# Fitting a minibinder to a charged surface and its neighboring loop

A site that mixes charges, hydrogen-bonding groups and exposed hydrophobic side chains poses a chemical problem: a binder must cover the greasy parts while compensating the polar groups for the water they lose. The target here was a helix-turn-helix domain-containing protein from Colletotrichum, whose site combines a helical face with loops bearing arginines, aspartates and methionines. All structures were computed, and each outcome describes a calculated shift in binding rather than a laboratory result.

Target sequence: MVSLYNASIPMMLKYLGNLKVILTKAEQHCNAKGLNQEEMIKFRLIEDMRSLDYQVQSISNTSKFLATRVFHAKDTYFPDDETTFPQLQSRVDATVAILAALTPETSSSPNPNPSREEEEQEEDGDREILMETRSMGTFRFTAYSYVIQYACPNFHFHLGSAYCILRHLGVPLTAFDYLDTQRDLFIKAEEEKKPEETSAS

Starting minibinder, 86 residues: GPLEMPPDQRANMRAYLEEVAAALRALGADLGEGDPAFVERSMAKIEAHPDLFMDPDNWDNPDFLLELLLGQVPDADALVRYLSWR

Co-folded model of the target and the binder:
């Protein structure tokens, strides 16, 4: 069974890396075409959906709060005030650092000598997670629902939104920029092998 | 379409917006027709625009609060001070 850590943190680290490449291509596109970077960063697909900078900030906050609420990381304050591509890149780097500091072992119970039952309960998808908010009160999740049904989908919703904003503006992105910048996800299977060539050799 | 918040979420949101109104008044902002009217207009705006305002991890983002409060606080300097102070 895949742990909640292994279902979330490595995925977010990979896709934060992909986001850095996407942002680099966006900046290069602005420079090559003489476009205004601030207009791109503040662009909205629809007036009631938020701009590119907010999308990056939301990706970062979703990752950070997953680390804090589910994986016991110390909270990091972000003022959410990025206005340039270098600042957005630095935000993503800071988010990567938060997630990279987690390991499956350090993300478990804070009890230094947990019993076997305590370890299994701490890793249990039914563990209670509380999302405390200033404006909407406290929401209750299971660890499974928080990670699989909220955090991972929310991460990709905002990353997809960032991708679509940039693609709409003419940045030359493809699905591989989103999914597989390192070319390590789409691996060809060996479905057919040539007939035995030892008869020739 | 309009968001219809459960009653306890609406009560929490109203209490939060009352705190926002009090903080803005402490900074000298004119809220127009008073705090209750400001709170109800803000509630209505949230419920009319769920894609702008149903992002619970980002309620403290300055752009979130600016979007909510724009046009509802005539004193732009007070709004900027409030967002910076938080």
């Amino acid at each position: 069974m895949v742990s909640l850590y292994n279902a979330s943190i490595p995925m977010m680290l990979k896709y934060l890396g992909n986001l850095k490449v996407i942002l680099t291509k966006a900046e290069q596109h602005c420079n090559a075409k003489g476009l205004n970077q601030e207009e791109m960063i503040k662009f909205r697909l629809i007036e009631d959906m938020r701009s590119l900078d907010y999308q990056v900030q939301s990706i970062s906050n979703t990752s950070k709060f997953l680390a804090t609420r589910v994986f016991h990381a110390k909270d990091t304050y972000f003022p959410d005030d990025e206005t340039t591509f270098p600042q957005l890149q630095s935000r993503v780097d800071a988010t990567v650092a938060i997630l990279a500091a987690l390991t499956p072992e350090t993300s478990s119970s804070p009890n230094p000598n947990p019993s076997r039952e305590e370890e299994e309960q701490e890793e249990d998808g039914d563990r209670e997670i509380l999302m405390e908010t200033r404006s909407m009160g406290t929401f209750r999740f299971t660890a499974y629902s928080y990670v699989i049904q909220y955090a991972c989908p929310n991460f990709h919703f905002h990353l997809g939104s960032a991708y679509c904003i940039l693609r709409h503006l003419g940045v030359p992105l493809t699905a591989f920029d989103y999914l597989d910048t390192q070319r390590d996800l789409f691996i060809k299977a060996e479905e057919e092998k040539k007939p035995e060539e030892t008869s020739a050799s | 379409g309009p968001l219809e918040m459960p009653p306890d979420q609406r009560a929490n949101m109203r209490a939060y917006l009352e705190e926002v109104a009090a903080a803005l008044r402490a900074l000298g902002a004119d809220l127009g027709e008073g705090d209750p009217a400001f709170v109800e207009r803000s509630m209505a705006k949230i419920e009319a625009h769920p894609d702008l305002f149903m992002d619970p991890d980002n309620w403290d983002n300055p752009d979130f609060l600016l979007e909510l409060l724009l046009g509802q606080v005539p004193d732009a300097d007070a709004l900027v001070r409030y967002l910076s102070w938080r």

Each mutant was compared with the parent, meaning the best design up to that point. Target residues are always labeled as such, and all others belong to the binder.

## 1. N61P

N61P was disfavored by the calculation. In the binder's central loop, N61 had touched target Y54 and D80 and hydrogen-bonded to target Q57. The mutant could not be placed reliably. Proline removes the amide and restricts the backbone, and either may have mattered.

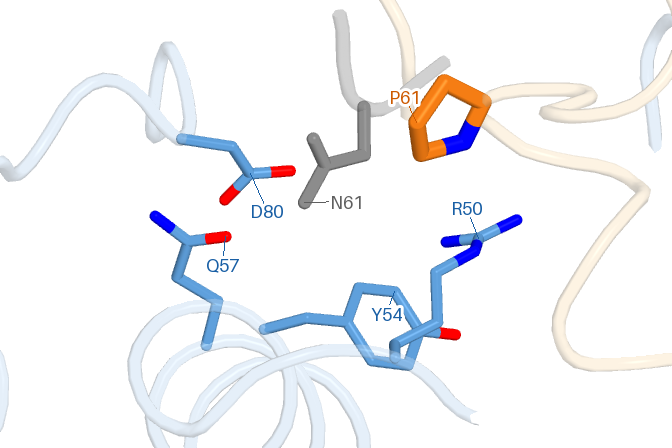
N61P near target R50, Y54, Q57 and D80, with the old side chain gray, the new one orange and target residues blue. Dashes in these pictures mark polar contacts in a single prediction; only those that persist from model to model count as bonds in the text.

## 2. D55I

D55I was predicted to be harmless but no improvement, so it was not kept. This loop position exchanged a hydrogen bond to target Y54 for nonpolar contact with it. Elsewhere, M5 and Q9 reached target M136 while D60 lost its salt bridge to target R134, so gains and losses may have canceled.

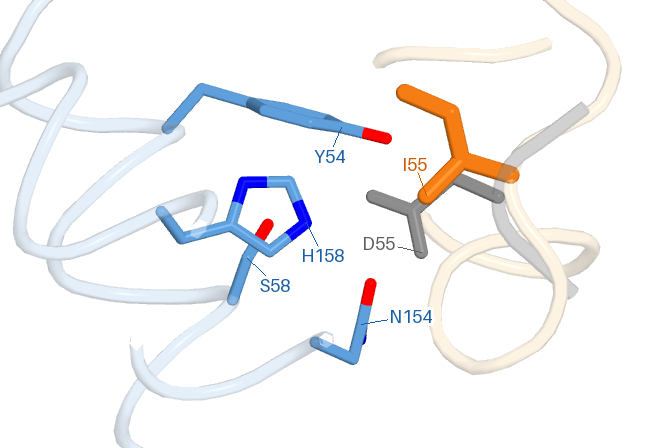
D55I beside target Y54, S58, N154 and H158.

## 3. L66K

L66K gave a predicted gain and became the parent. Neither side chain at this helix 3 position made steady contact with the target. M5 and Q9 gained contact with target M136, and N61 let go of target Y54 and Q57, but these shifts do not clearly explain the result.

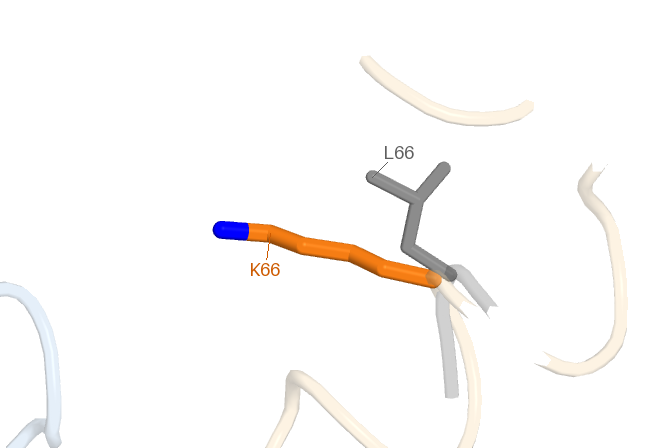
L66K, with no target residue near enough to draw.

## 4. P56K

Predicted binding was weaker with P56K. The loop proline had rested against target M131 and Y150, and the mutant gave no trustworthy model of the complex. A compact, rigid ring probably suited those hydrophobic neighbors better than a flexible, charged chain.

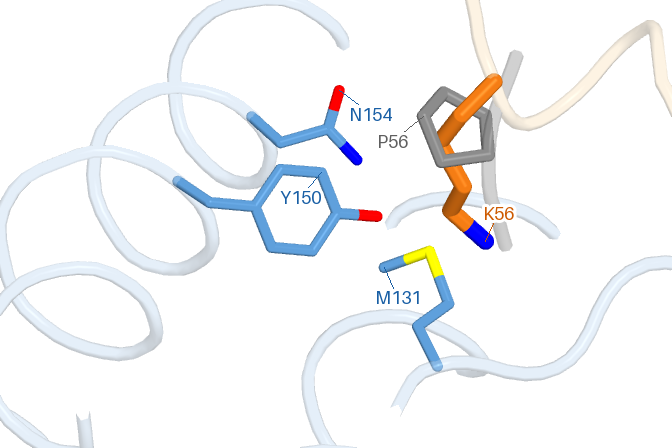
P56K with target M131, Y150 and N154.

## 5. M13Q

M13Q brought a predicted loss. From helix 1, M13 had lain against target S135 and M136, with a backbone-to-backbone hydrogen bond to the serine. The mutant's placement was uncertain. Glutamine is similar in length to methionine but may have been too polar here.

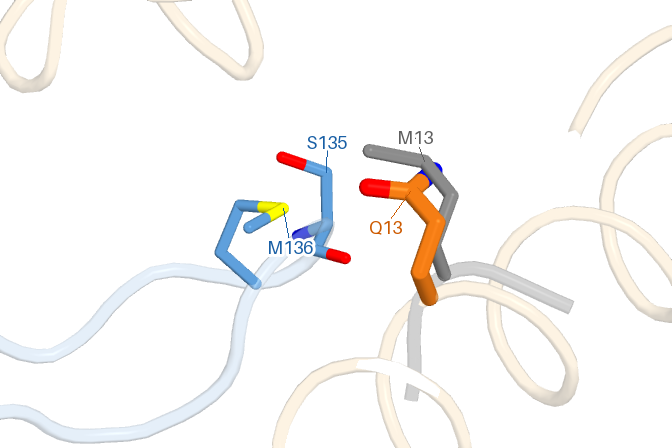
M13Q beside target S135 and M136.

## 6. N12H

N12H left predicted binding about unchanged, and the parent stayed. Histidine kept this helix 1 position's contact with target M136 and added hydrogen bonds to the backbone of target R134 and G137. However, M13 lost its backbone bond to target S135, possibly offsetting them.

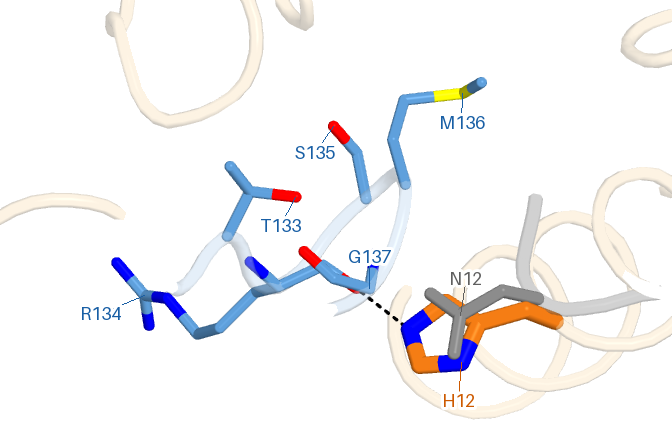
N12H along target residues T133 to G137.

## 7. D63N

The calculation favored D63N, which joined L66K in the parent. Near the start of helix 3, asparagine preserved the backbone hydrogen bond to target R50 and the contact with target Y54, while adding hydrogen bonds to target Q57 and D80. An amide can donate hydrogen bonds where a carboxylate cannot, which likely suited the acidic neighbor.

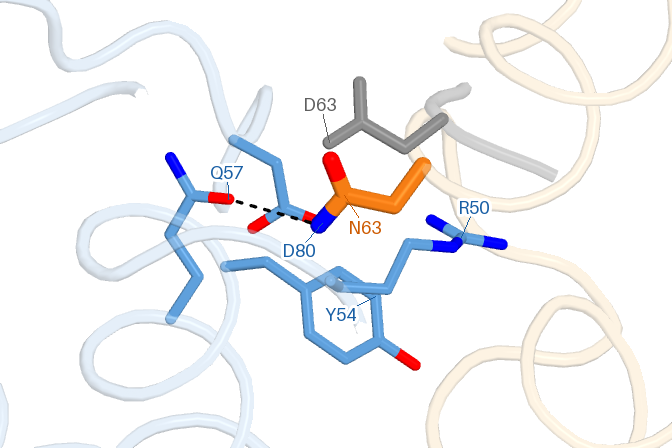
D63N among target R50, Y54, Q57 and D80.

## 8. D57Y

D57Y was predicted to be harmful. The loop aspartate had touched target F65, formed a salt bridge with target R69 and hydrogen-bonded to target Y150. Tyrosine instead lay against target Y54, Q57, S58 and N61, hydrogen-bonding to the serine. These contacts apparently did not repay the lost charge pair.

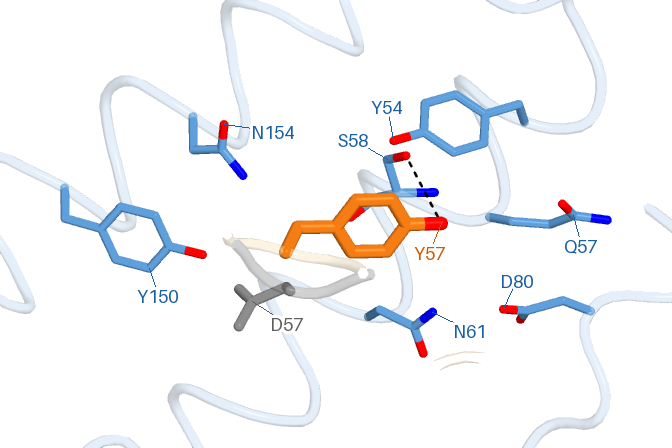
D57Y with target Y54, Q57, S58, N61 and Y150.

## 9. Y16R

A large predicted loss followed Y16R. The tyrosine in helix 1 had covered target R134 and S135, and no dependable arrangement emerged for the mutant. Losing the ring probably hurt, perhaps compounded by placing a positive charge near the target arginine.

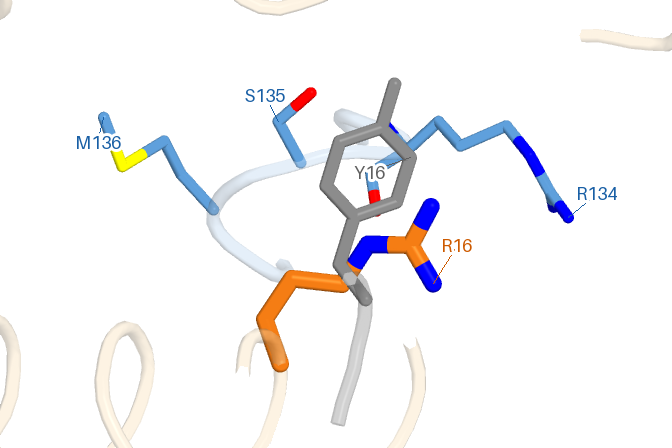
Y16R near target R134, S135 and M136.

## 10. N12Q

N12Q weakened predicted binding. The longer amide kept contact with target M136, reached target G137 and hydrogen-bonded to the backbone of target R134, but N63 lost its backbone bond to target R50. As with histidine, a local addition came with a loss elsewhere, though the contacts do not settle why glutamine fared worse.

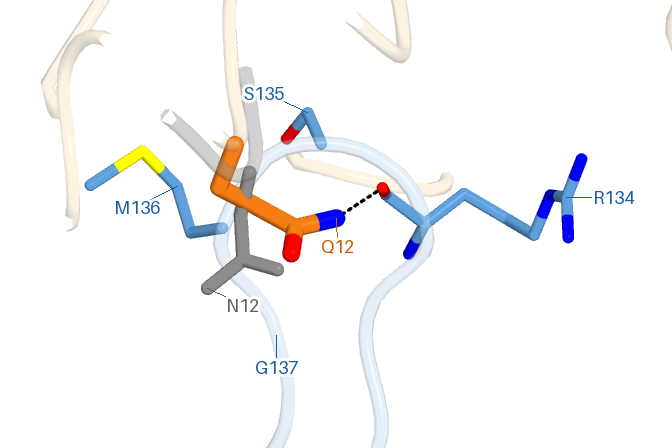
N12Q along target residues R134 to G137.

## 11. M13F

M13F was strongly disfavored by the calculation. Phenylalanine still touched target S135 and M136, but the backbone hydrogen bond disappeared, and D57 traded its salt bridge with target R69 for other hydrogen bonds. Together with M13Q, this suggests that the position needed both nonpolar character and methionine's slender shape.

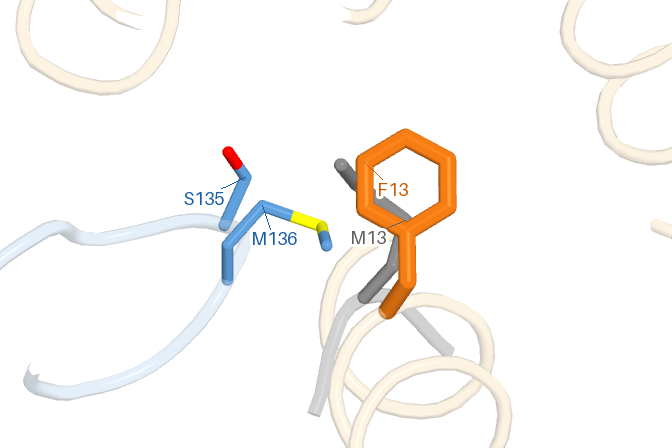
M13F beside target S135 and M136.

## 12. E67Y

Predicted binding was much weaker with E67Y. The helix 3 glutamate had formed a salt bridge with target R44 and leaned on target R50. The mutant complex could not be modeled with confidence, but a neutral ring was presumably a poor partner for these arginines.

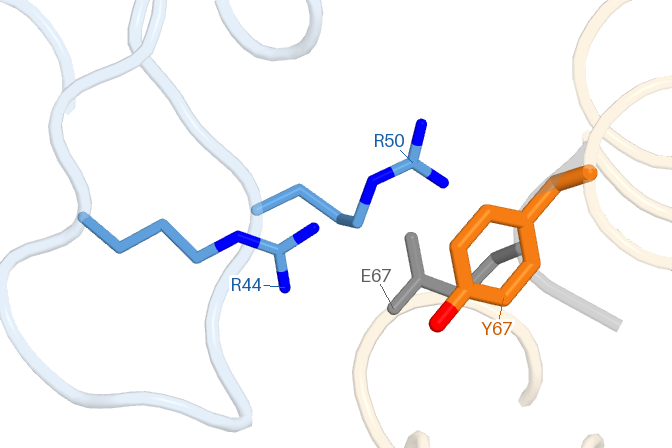
E67Y with target R44 and R50.

## 13. D60W

D60W was predicted to be very damaging. In the parent, this loop aspartate nestled against target T133 and R134, hydrogen-bonding to the backbone of target R134 and S135 and to the serine side chain. The mutant had no reliable placement. A bulky indole probably could not reproduce that network.

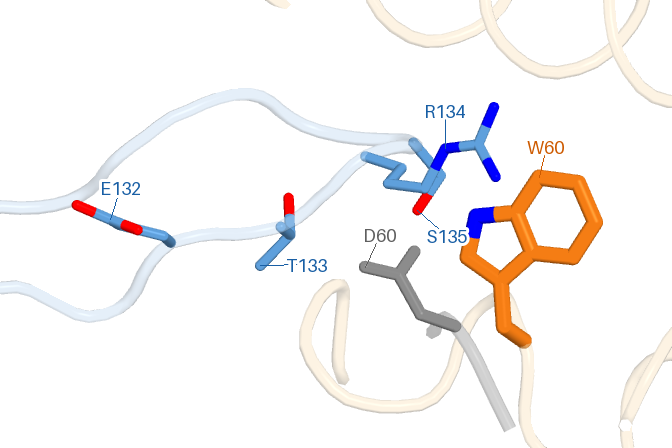
D60W, overlaid on the parent's pose, beside target residues E132 to S135.

## 14. Y16A

Y16A produced a large predicted loss. Alanine removed the ring that had covered target R134 and S135, and the binding geometry became uncertain. Since arginine also fared badly, the broad aromatic surface seems to have mattered.

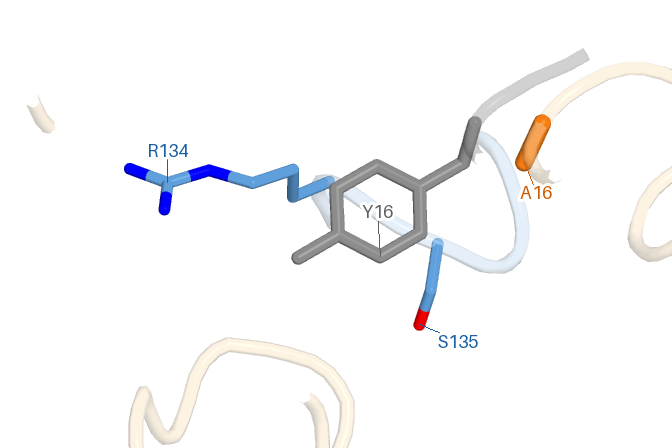
Y16A near target R134 and S135.

## 15. D60Y

The calculation strongly disfavored D60Y. As with tryptophan, no convincing complex emerged. Both results suggest that the turn around target R134 and S135 needed a small hydrogen-bond acceptor, although they do not separate the effects of size and charge.

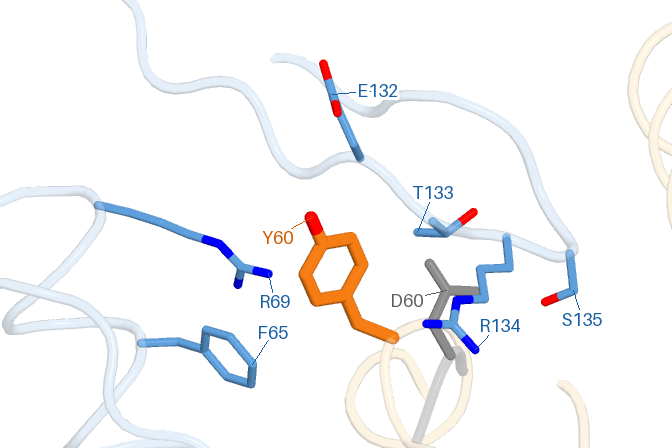
D60Y with target F65, R69 and E132 to S135.

## 16. N61E

N61E gave a large predicted gain and was carried forward. In the parent, N61 by now only grazed the target. Glutamate formed a salt bridge with target K64 and settled against target F65, while P62 gained contact with target Y77. The new charge pair, which proline could not offer, likely outweighed repulsion from nearby target D80.

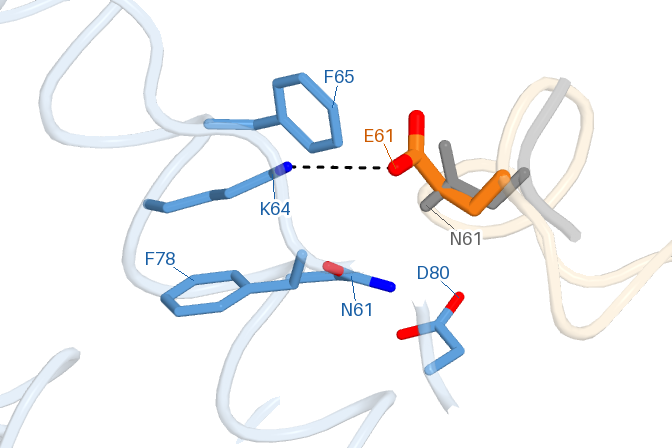
Binder N61E among target N61, K64, F65, F78 and D80.

## 17. W59T

W59T made predicted binding much weaker. The loop tryptophan had spanned target M136 and F139. Threonine still touched the methionine and hydrogen-bonded to target S135, but no longer reached the phenylalanine. M5 and M13 also lost contact with target M136, suggesting that the indole had organized a hydrophobic cluster.

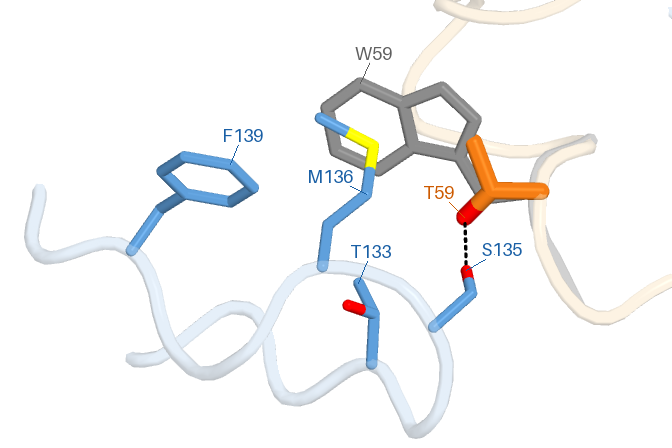
W59T with target T133, S135, M136 and F139.

## The final design and its interface

The best design was L66K+D63N+N61E, with much stronger predicted binding than the start and a confidently modeled interface. In this model, K66 also hydrogen-bonded to the backbone of target P79 and D80.

Final sequence: GPLEMPPDQRANMRAYLEEVAAALRALGADLGEGDPAFVERSMAKIEAHPDLFMDPDNWDEPNFLKELLLGQVPDADALVRYLSWR

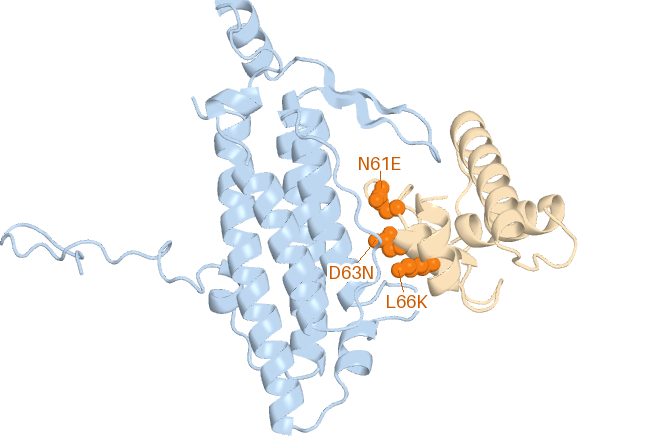
The final complex, with the target pale blue, the binder pale orange and side chains that differ from the start as orange spheres.

The predictions favor a binder that surrounds target R134 to F139 with well-fitted side chains: slender methionine at 13, aromatic rings at 16 and 59, and a small aspartate at 60 to accept hydrogen bonds. Nearby, they favor proline at 56 against target M131 and Y150.

Across the polar surface, they favor acids at 57, 61 and 67, facing target R69, K64 and R44 respectively, along with a neutral amide at 63 and lysine at 66 near target D80. Isoleucine at 55 and histidine at 12 were predicted to be tolerated, without benefit. The calculations argue against aromatics at 13, 57, 60 or 67, removing the rings at 16 or 59, glutamine at 12 or 13, lysine at 56 and proline at 61.